# A helical minibinder against a DUF6932 family protein

The site on this DUF6932 family protein from Methylobacteriaceae posed a problem of mixed chemistry. Aliphatic and aromatic side chains lay among charged ones, mostly acids, so a binder had to cover nonpolar surface without leaving charges stripped of water and unpaired.

Target sequence: MLAIAQRFGTSIERKAILNGLLDYRHELRARGLGNGFQWIDGSFIENVELNRGRPPADIDIVTVVRRPGGMSADDFGNFIDNNLDIIDPSIIKRQYKVDGYFIDLDADAEIVALDAVYWSGLFSHQRVTSLWKGMLSVSLESDDEEARNHLAEGQNNAQAA

Starting minibinder, 91 residues: SKKELFLFALQRLQDLRIRFEGTDDWDEFIEEFEEIMEEFIEELSEEDKESFEEVLEELVELMEDYKENGGSIRDGFSLAILLLNVAFDKN

The predicted pose of the binder on its target:
């Protein structure tokens, strides 16, 4: 997370988006969704300020995660129903300004592969420029506090982490 | 096998998701979603048919709620498919 904050946290608008992501990541871990990683994608990882003359509006996130405590499919179904505020894309967008989606790593491996192919296909190409881009990958257990401290150094910029 | 039938249905649902990406054609999307799921369900045992018919009804209701609240097909489908995959794993 610190490296992402240093590379992409270059404006007030980008810092606000990254702070929202850090809040979301904190809540995911607090509810037992901390065993996995996230793909970061969309216009946030592009230089849209240069290419379009405006900052990115949001950040696209795919949370690729194991079930809390290795719970059964029945218990995970109930977990989803009881935790829609961090799982339902419409609620996540309103609460955190994150376009957040999930891959259940404890699903059957072929199901996981199909989900991964879909998200990789959707996010691997810039629609406007034909430039090659990859997805960024970050563990849910990462240097989030250090990233938050870097962003809190604020608008004075040029501060090395 | 049941898994092979499910994976075939999932591939068709992901292809459907791609075709409707960025649109708001909810009525057409839900109709085709139901058709794919009904074809999958038709091939199941009577016990599994009852279970997945209930799941299908719940997923359609979820997506109708997204439609009524101005939600996107991507967002509504992403939640629906997460729940569908969990429902399959229960068996």
């Amino acid at each position: 997370m610190l490296a992402i904050a240093q590379r992409f946290g270059t404006s007030i608008e980008r810092k606000a988006i990254l702070n929202g992501l850090l809040d979301y990541r904190h809540e995911l871990r607090a509810r037992g969704l901390g065993n996995g990683f996230q793909w970061i994608d969309g216009s946030f990882i592009e230089n849209v300020e240069l290419n379009r003359g405006r900052p990115p509006a949001d950040i696209d996130i795919v949370t690729v995660v194991r079930r809390p405590g290795g719970m059964s499919a029945d218990d995970f179904g109930n977990f989803i129903d009881n935790n829609l505020d961090i799982i339902d894309p419409s609620i996540i967008k309103r609460q955190y300004k994150v376009d957040g989606y999930f891959i259940d790593l404890d699903a059957d491996a072929e199901i996981v592969a199909l989900d991964a192919v879909y998200w990789s296909g959707l996010f691997s190409h810039q629609r406007v420029t034909s430039l090659w881009k990859g997805m960024l990958s970050v563990s849910l257990e990462s240097d989030d506090e250090e990233a938050r401290n870097h962003l809190a150094e604020g608008q004075n910029n040029a501060q090395a982490a | 096998s049941k898994k092979e039938l499910f994976l075939f249905a999932l591939q068709r649902l992901q292809d459907l998701r791609i075709r409707f990406e960025g649109t708001d054609d909810w009525d057409e999307f839900i109709e085709e979603f139901e058709e794919i799921m009904e074809e999958f369900i038709e091939e199941l045992s009577e016990e599994d048919k009852e279970s997945f018919e209930e799941v299908l009804e719940e997923l359609v209701e979820l997506m109708e709620d997204y439609k009524e609240n101005g939600g996107s097909i991507r967002d509504g489908f992403s939640l629906a498919i997460l729940l569908l995959n969990v429902a399959f794993d229960k068996n």

The binder met the site mainly through helices 1 and 4. All structures and changes in binding were computed, and none was measured. In each round a script made substitutions in the template, meaning the best design up to that point, and the result was compared with that template.

## Helix 4 and the target's acidic side chains

Round 1 changed Phe6 to Tyr in helix 1 and Leu83 to Lys in helix 4, and the design was expected to be a stronger binder. Tyr6 lay against target Ile111 as Phe had. Position 83 traded packing against target Ile80 for a salt bridge to target Asp81, although binder Glu58 now sat near that same acid. Either substitution could have supplied the gain, and both entered the template.

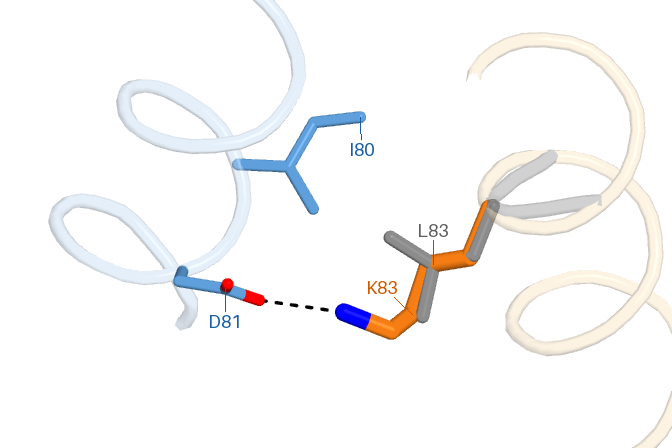
Leu83 to Lys beside target Ile80 and Asp81, with the old side chain gray, the new one orange and target residues blue. Each close-up shows one of several predicted models, with close polar atoms joined by dashes; a bond that most other predictions lack is treated as absent in the text.

Round 2 combined Tyr66 to Asn, Asp75 to Val and Lys83 to Arg, giving what was expected to be a weaker binder. In helix 3, Tyr66 had hydrogen-bonded to target Asp88 and the backbone of target Ser90, whereas the shorter Asn hardly reached the surface. Val75 could not keep the hydrogen bond to target Tyr101. Since Arg83 preserved the salt bridge, the lost hydrogen bonds seemed the likelier cause.

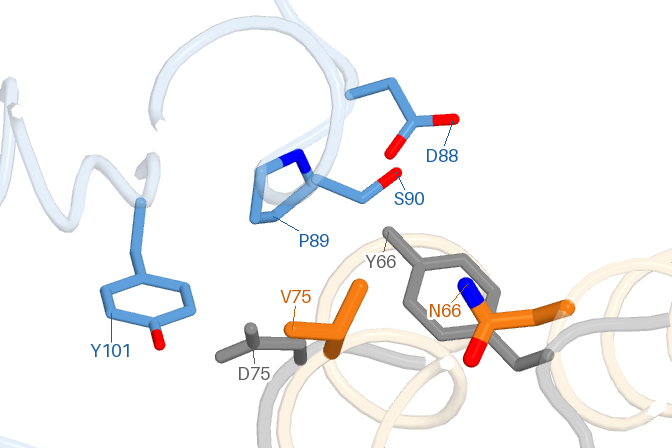
Asp75 to Val and Tyr66 to Asn, with target Asp88, Pro89, Ser90 and Tyr101.

With Arg17 to Trp and Asp75 to Trp, round 3 was also expected to yield a weaker binder. Trp17 hydrogen-bonded to target Tyr118 as binder Glu21 ceased to, and Trp75 spread over target Pro89, Ser90, Lys93 and Tyr101. These broader contacts did not explain the setback.

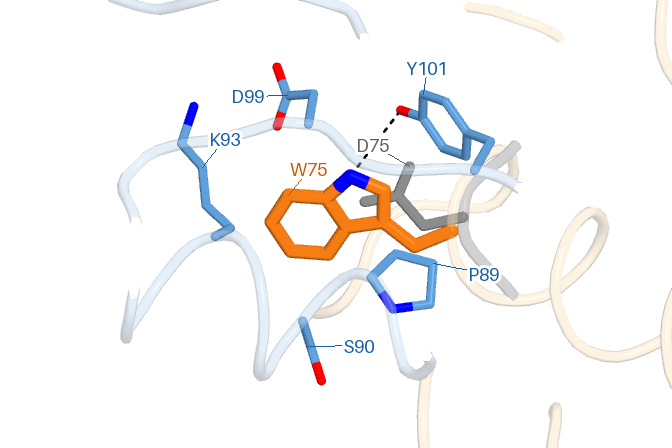
Asp75 to Trp among target Pro89, Ser90, Lys93 and Tyr101.

Round 4 tried Arg17 to Lys and Lys90 to Val. Binding was expected to be about the same, and the template stood. Lys17 took over the hydrogen bond to target Tyr118 from binder Glu21. At the end of helix 4, Val90 rested on target Ala73 and Asp74 as Lys had, suggesting that this packing needed no charge.

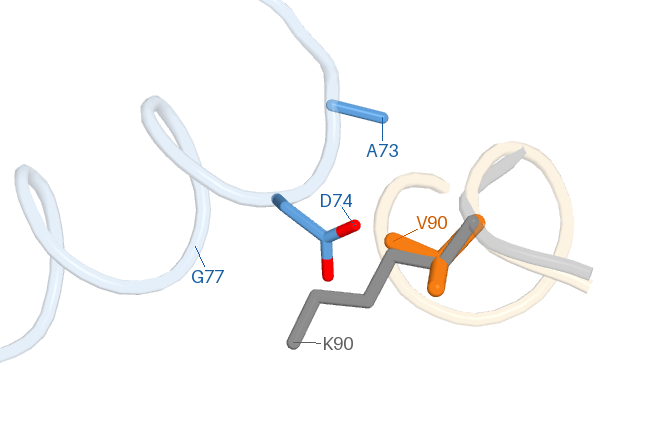
Lys90 to Val near target Ala73, Asp74 and Gly77.

## The surface from target Glu110 to Leu122

Leu7 to His, Leu82 to Ile and Lys90 to Val came together in round 5, and a weaker binder was expected. His7 hydrogen-bonded to target Asp108 and Glu110 but left target Ile111, while binder Lys3 lost its salt bridge to that glutamate. Ile82 kept target Phe102 and lost target Ile80. The new polar contacts may not have repaid the lost nonpolar packing.

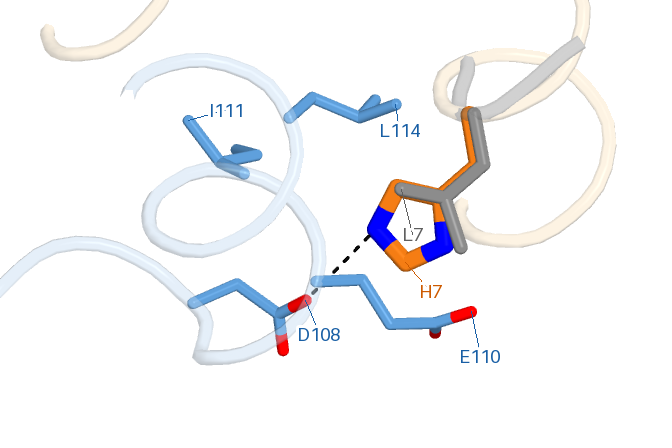
Leu7 to His beside target Asp108, Glu110, Ile111 and Leu114.

Round 6, Arg17 to His with Arg74 to Ile, was expected to bind about as well as the template and was not adopted. His17 added a hydrogen bond to target Tyr118 and reached target Leu122. In helix 4, Ile74 kept the arginine's packing against target Tyr101 and Leu122 and added target Trp119, so a hydrocarbon could apparently serve there in this combination.

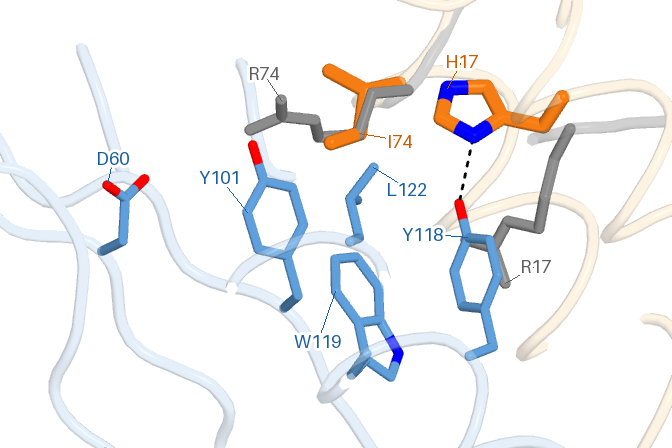
Arg74 to Ile and Arg17 to His, with target Tyr101, Tyr118, Trp119 and Leu122.

Round 7 introduced Leu10 to Lys, Arg17 to Phe and Glu21 to Pro; the result was expected to be a weaker binder. Lys10 kept the leucine's packing and paired with target Asp115, and Phe17 covered target Tyr118 and Leu122. Pro21, in the loop after helix 1, let go of both those residues. That loss, or a charge placed against nonpolar surface, may have outweighed the new salt bridge.

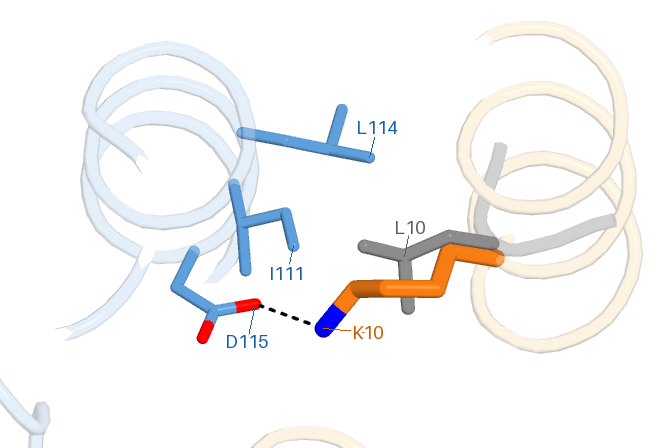
Leu10 to Lys with target Ile111, Leu114 and Asp115.

In round 8, Leu7 to Pro and Phe88 to Tyr left expected binding essentially unchanged, and neither was kept. Proline often strains a helix, yet Pro7 still lay against target Glu110 and Ile111. Tyr88 only grazed the isoleucine that Phe had covered. New contacts elsewhere, including binder Phe77 against target Tyr118, may have compensated.

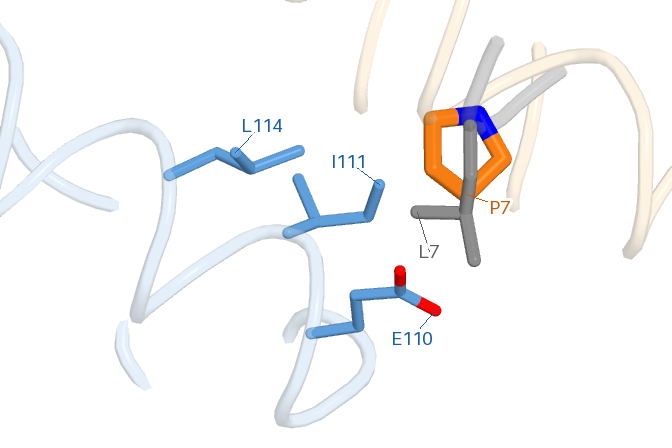
Leu7 to Pro beside target Glu110, Ile111 and Leu114.

Round 9 made Gln14 to Ala, Arg74 to Val and Lys83 to Arg, and was expected to give a weaker binder. Ala14 could not supply the glutamine's hydrogen bond to target Asp115, and the short Val74 no longer reached target Leu122. Binder Ile18 and Glu21 also came away from target Tyr118, which suggested a looser hold on this target helix.

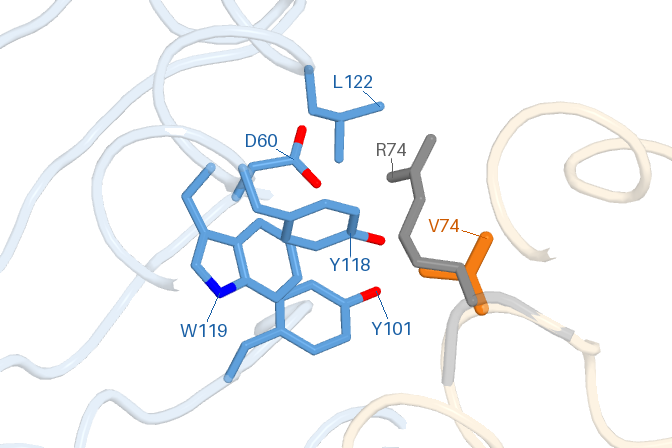
Arg74 to Val among target Tyr101, Tyr118, Trp119 and Leu122.

## The C-terminal end of helix 4

After Arg17 to Lys and Asn85 to Met in round 10, the design was expected to be a far weaker binder. Met85 kept the asparagine's contact with target Ile111 and extended to target Asp115, while binder Tyr6 and Leu10 both lost that isoleucine. Lys17 had been tolerated in round 4, so suspicion fell on the longer methionine, which may have crowded helix 1 away.

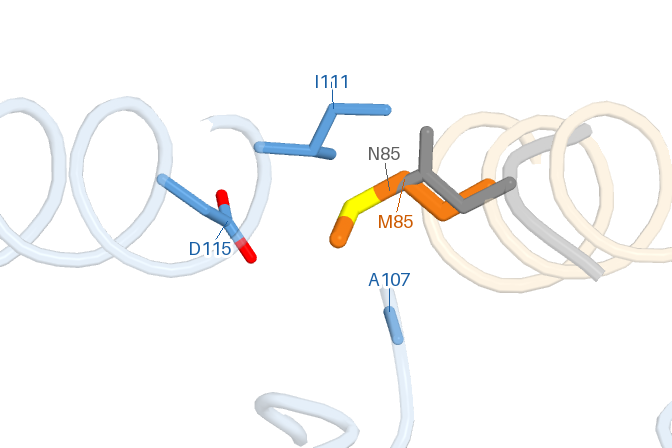
Asn85 to Met near target Ala107, Ile111 and Asp115.

Round 11 brought Gln11 to Trp, Arg17 to Phe and Val86 to Trp, and again a far weaker binder was expected. Position 11 remained at the margin, and Phe17 stayed on target Tyr118. Trp86 retained target Ala73 and Phe76, adding a backbone hydrogen bond to the former and contact with target Gly77. Binder Leu10 and Glu21 lost contacts, however, so the bulky indole may have shifted how the binder sat.

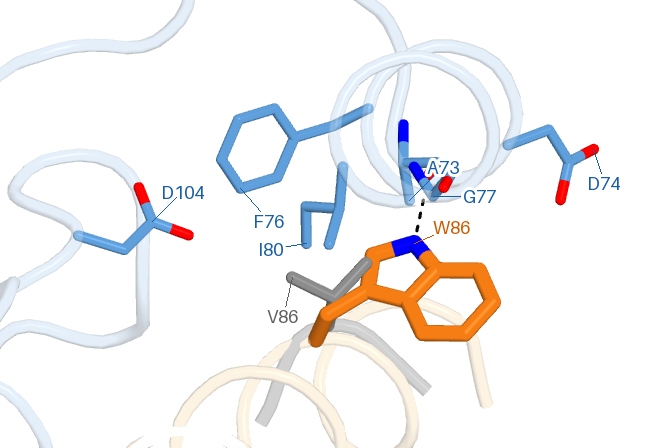
Val86 to Trp with target Ala73, Phe76, Gly77 and Ile80.

The round 12 design, carrying Arg17 to Lys, Phe88 to Ala and Lys90 to Arg, was expected to be a weaker binder. Arg90 formed a salt bridge with target Asp74 but left target Ala73, and Ala88 was too small to reach target Ile111. Removing the ring was a plausible cost, given that Tyr had been tolerated there.

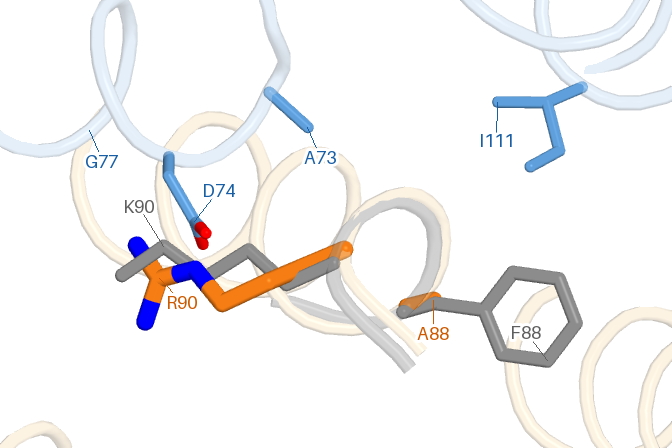
Lys90 to Arg and Phe88 to Ala, with target Ala73, Asp74 and Ile111.

Round 13 changed Arg17 to Gln, Ile81 to Ala and Asp89 to Ser, and the design was expected to be a stronger binder. Gln17 kept its packing against target Tyr118 and gained a hydrogen bond to it, though the same bond had appeared earlier without improvement. Position 81 made no lasting target contact in either form, and Ser89 gave up a salt bridge to target Arg67. Binder Leu7, Arg74 and Phe77 gained packing against target Leu114, Trp119 and Tyr118, respectively, so the smaller side chains perhaps let the helices settle better. No substitution could be credited alone, and all three entered the template.

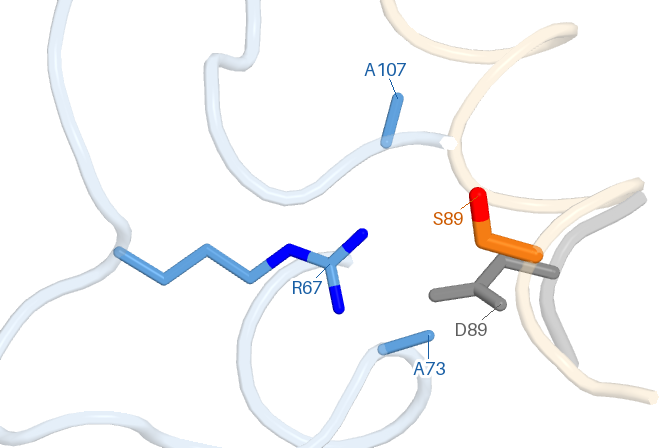
Asp89 to Ser near target Arg67, Ala73 and Ala107.

Round 14 applied Leu82 to Phe and Ser89 to Glu to this new template, with no appreciable change expected in binding. Phe82 reached beyond target Ile80 and Phe102 to target Phe76, Ile87 and Asp104, and Glu89 restored the salt bridge to target Arg67. Binder Leu79 meanwhile lost target Leu84. The added contacts brought no evident benefit, and neither substitution was kept.

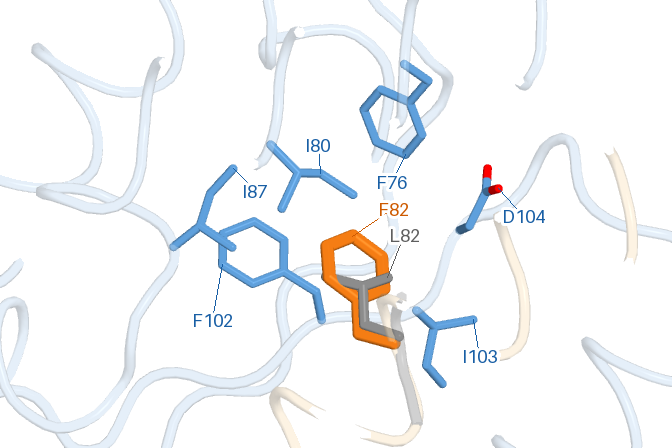
Leu82 to Phe among target Phe76, Ile80, Ile87, Phe102 and Asp104.

## The N-terminal end of helix 4

Round 15 tested Gln17 to Phe, Arg74 to Ile and Asp75 to Ser, and a weaker binder was expected. In the current template, Arg74 paired with target Asp60, while Asp75 paired with target Lys93 and hydrogen-bonded to target Tyr101. All these links disappeared, as did the hydrogen bond from position 17. Unlike in round 6, Ile74 touched only target Tyr101, so both polar and packing losses probably contributed.

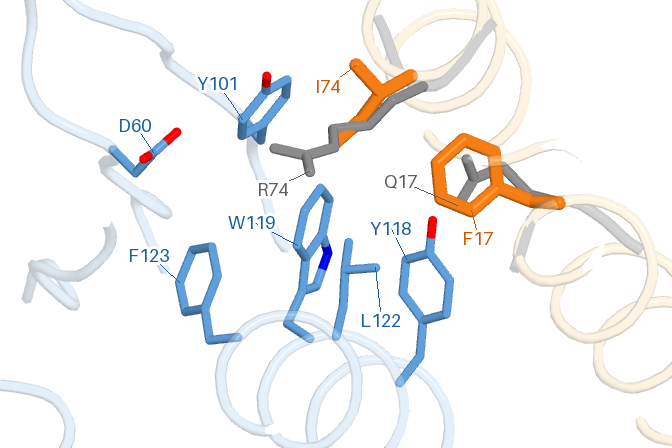
Arg74 to Ile and Gln17 to Phe, with target Asp60, Tyr101, Tyr118 and Leu122.

Leu10 to Phe, Arg74 to His and Leu79 to Ala made up round 16, which was expected to produce a weaker binder. Phe10 stayed on target Leu114 and also met target Asp115. His74 hydrogen-bonded to target Tyr101 but lost target Asp60 and Leu122. Ala79 gave up the leucine's packing against target Leu84 and Asp88, possibly leaving a gap beneath helix 4.

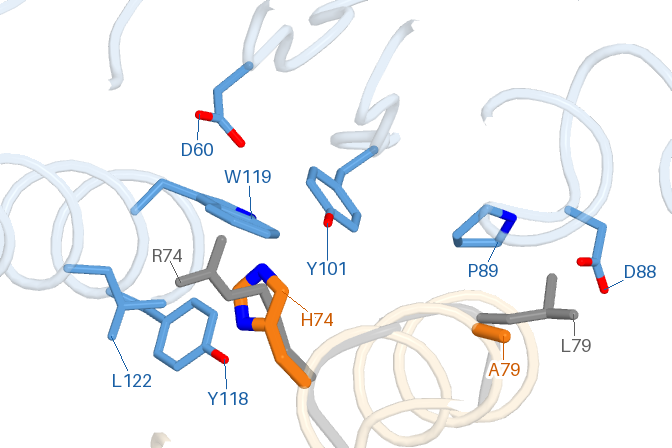
Arg74 to His and Leu79 to Ala, with target Asp60, Asp88, Pro89 and Tyr101.

Round 17 paired Glu21 to Asp with Arg74 to Lys, and expected binding stayed level, so the template was retained. The shorter Asp21 only brushed target Leu122. Lys74 lost target Asp60 and Tyr101 but still lay along target Trp119 and Leu122, suggesting that the arginine's salt bridge was dispensable.

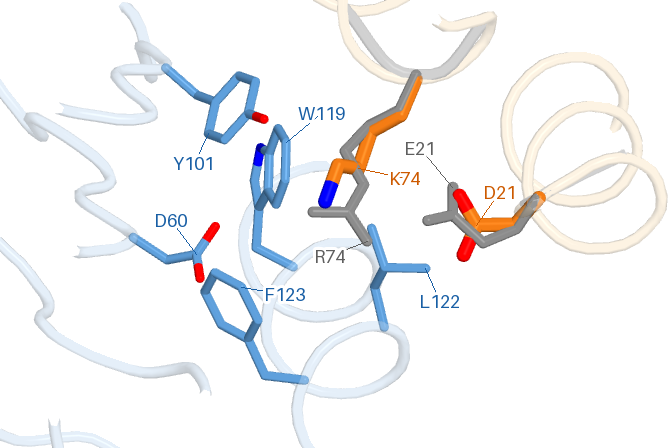
Arg74 to Lys and Glu21 to Asp, with target Asp60, Tyr101, Trp119 and Leu122.

In round 18, Arg12 to Lys, Asp75 to Ser and Lys83 to Leu gave a design expected to bind much like the template, which stayed in place. Position 12 lay off the interface. Ser75 kept target Pro89 but lost the polar links to target Lys93 and Tyr101, and Leu83 exchanged its predecessor's salt bridge for packing against target Ile80. Neither ion pair appeared essential, which cautioned against crediting round 1 to Lys83 alone.

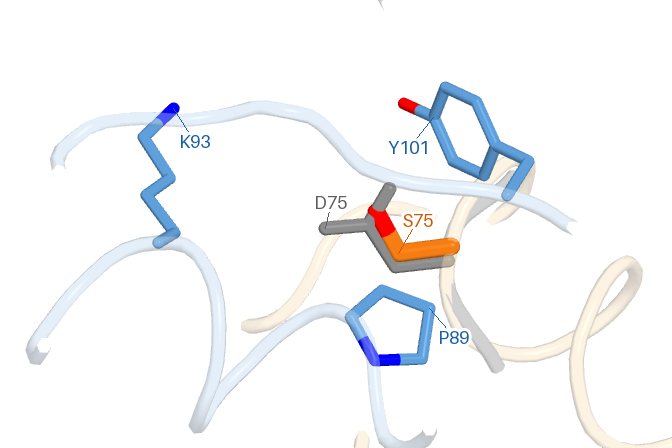
Asp75 to Ser beside target Pro89, Lys93 and Tyr101.

## The whole interface

The best design came from round 13 and was expected to be a far stronger binder than the starting one. It carried Phe6 to Tyr, Arg17 to Gln, Ile81 to Ala, Leu83 to Lys and Asp89 to Ser.

Final sequence: SKKELYLFALQRLQDLQIRFEGTDDWDEFIEEFEEIMEEFIEELSEEDKESFEEVLEELVELMEDYKENGGSIRDGFSLAALKLNVAFSKN

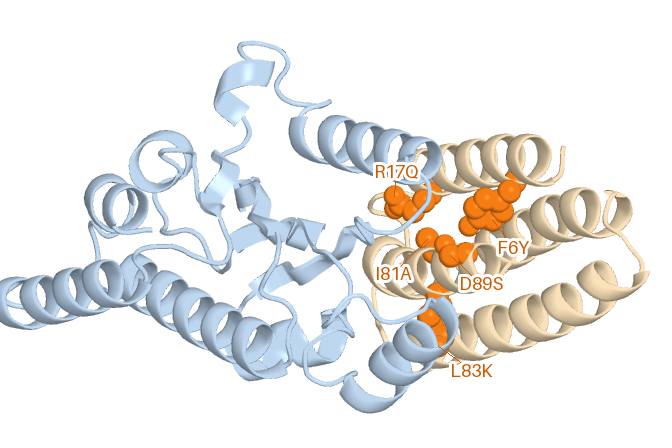
The final complex, with the target pale blue, the binder pale orange and side chains that differ from the start as orange spheres.

The predictions favored a closely fitted nonpolar core: binder Tyr6, Leu7, Leu10 and Phe88 over target Ile111 and Leu114, and binder Leu79, Leu82 and Val86 over target Phe76, Ile80, Leu84 and Phe102. Around it they favored neutral hydrogen-bonding side chains, with binder Gln14, Gln17 and Tyr66 meeting target Asp115, Tyr118 and Asp88, respectively. Binder position 74 did best with a side chain that reached target Trp119 and Leu122, whereas the salt bridges from positions 74, 75, 83 and 89 looked optional.

Because substitutions always came in groups, these preferences remained inferences. The predictions ran most strongly against designs with added bulk at binder positions 85 or 86, and also against those that cut back the side chains at 14, 66, 79 or 88. They favored preserving the fit of both helices over simply adding contacts.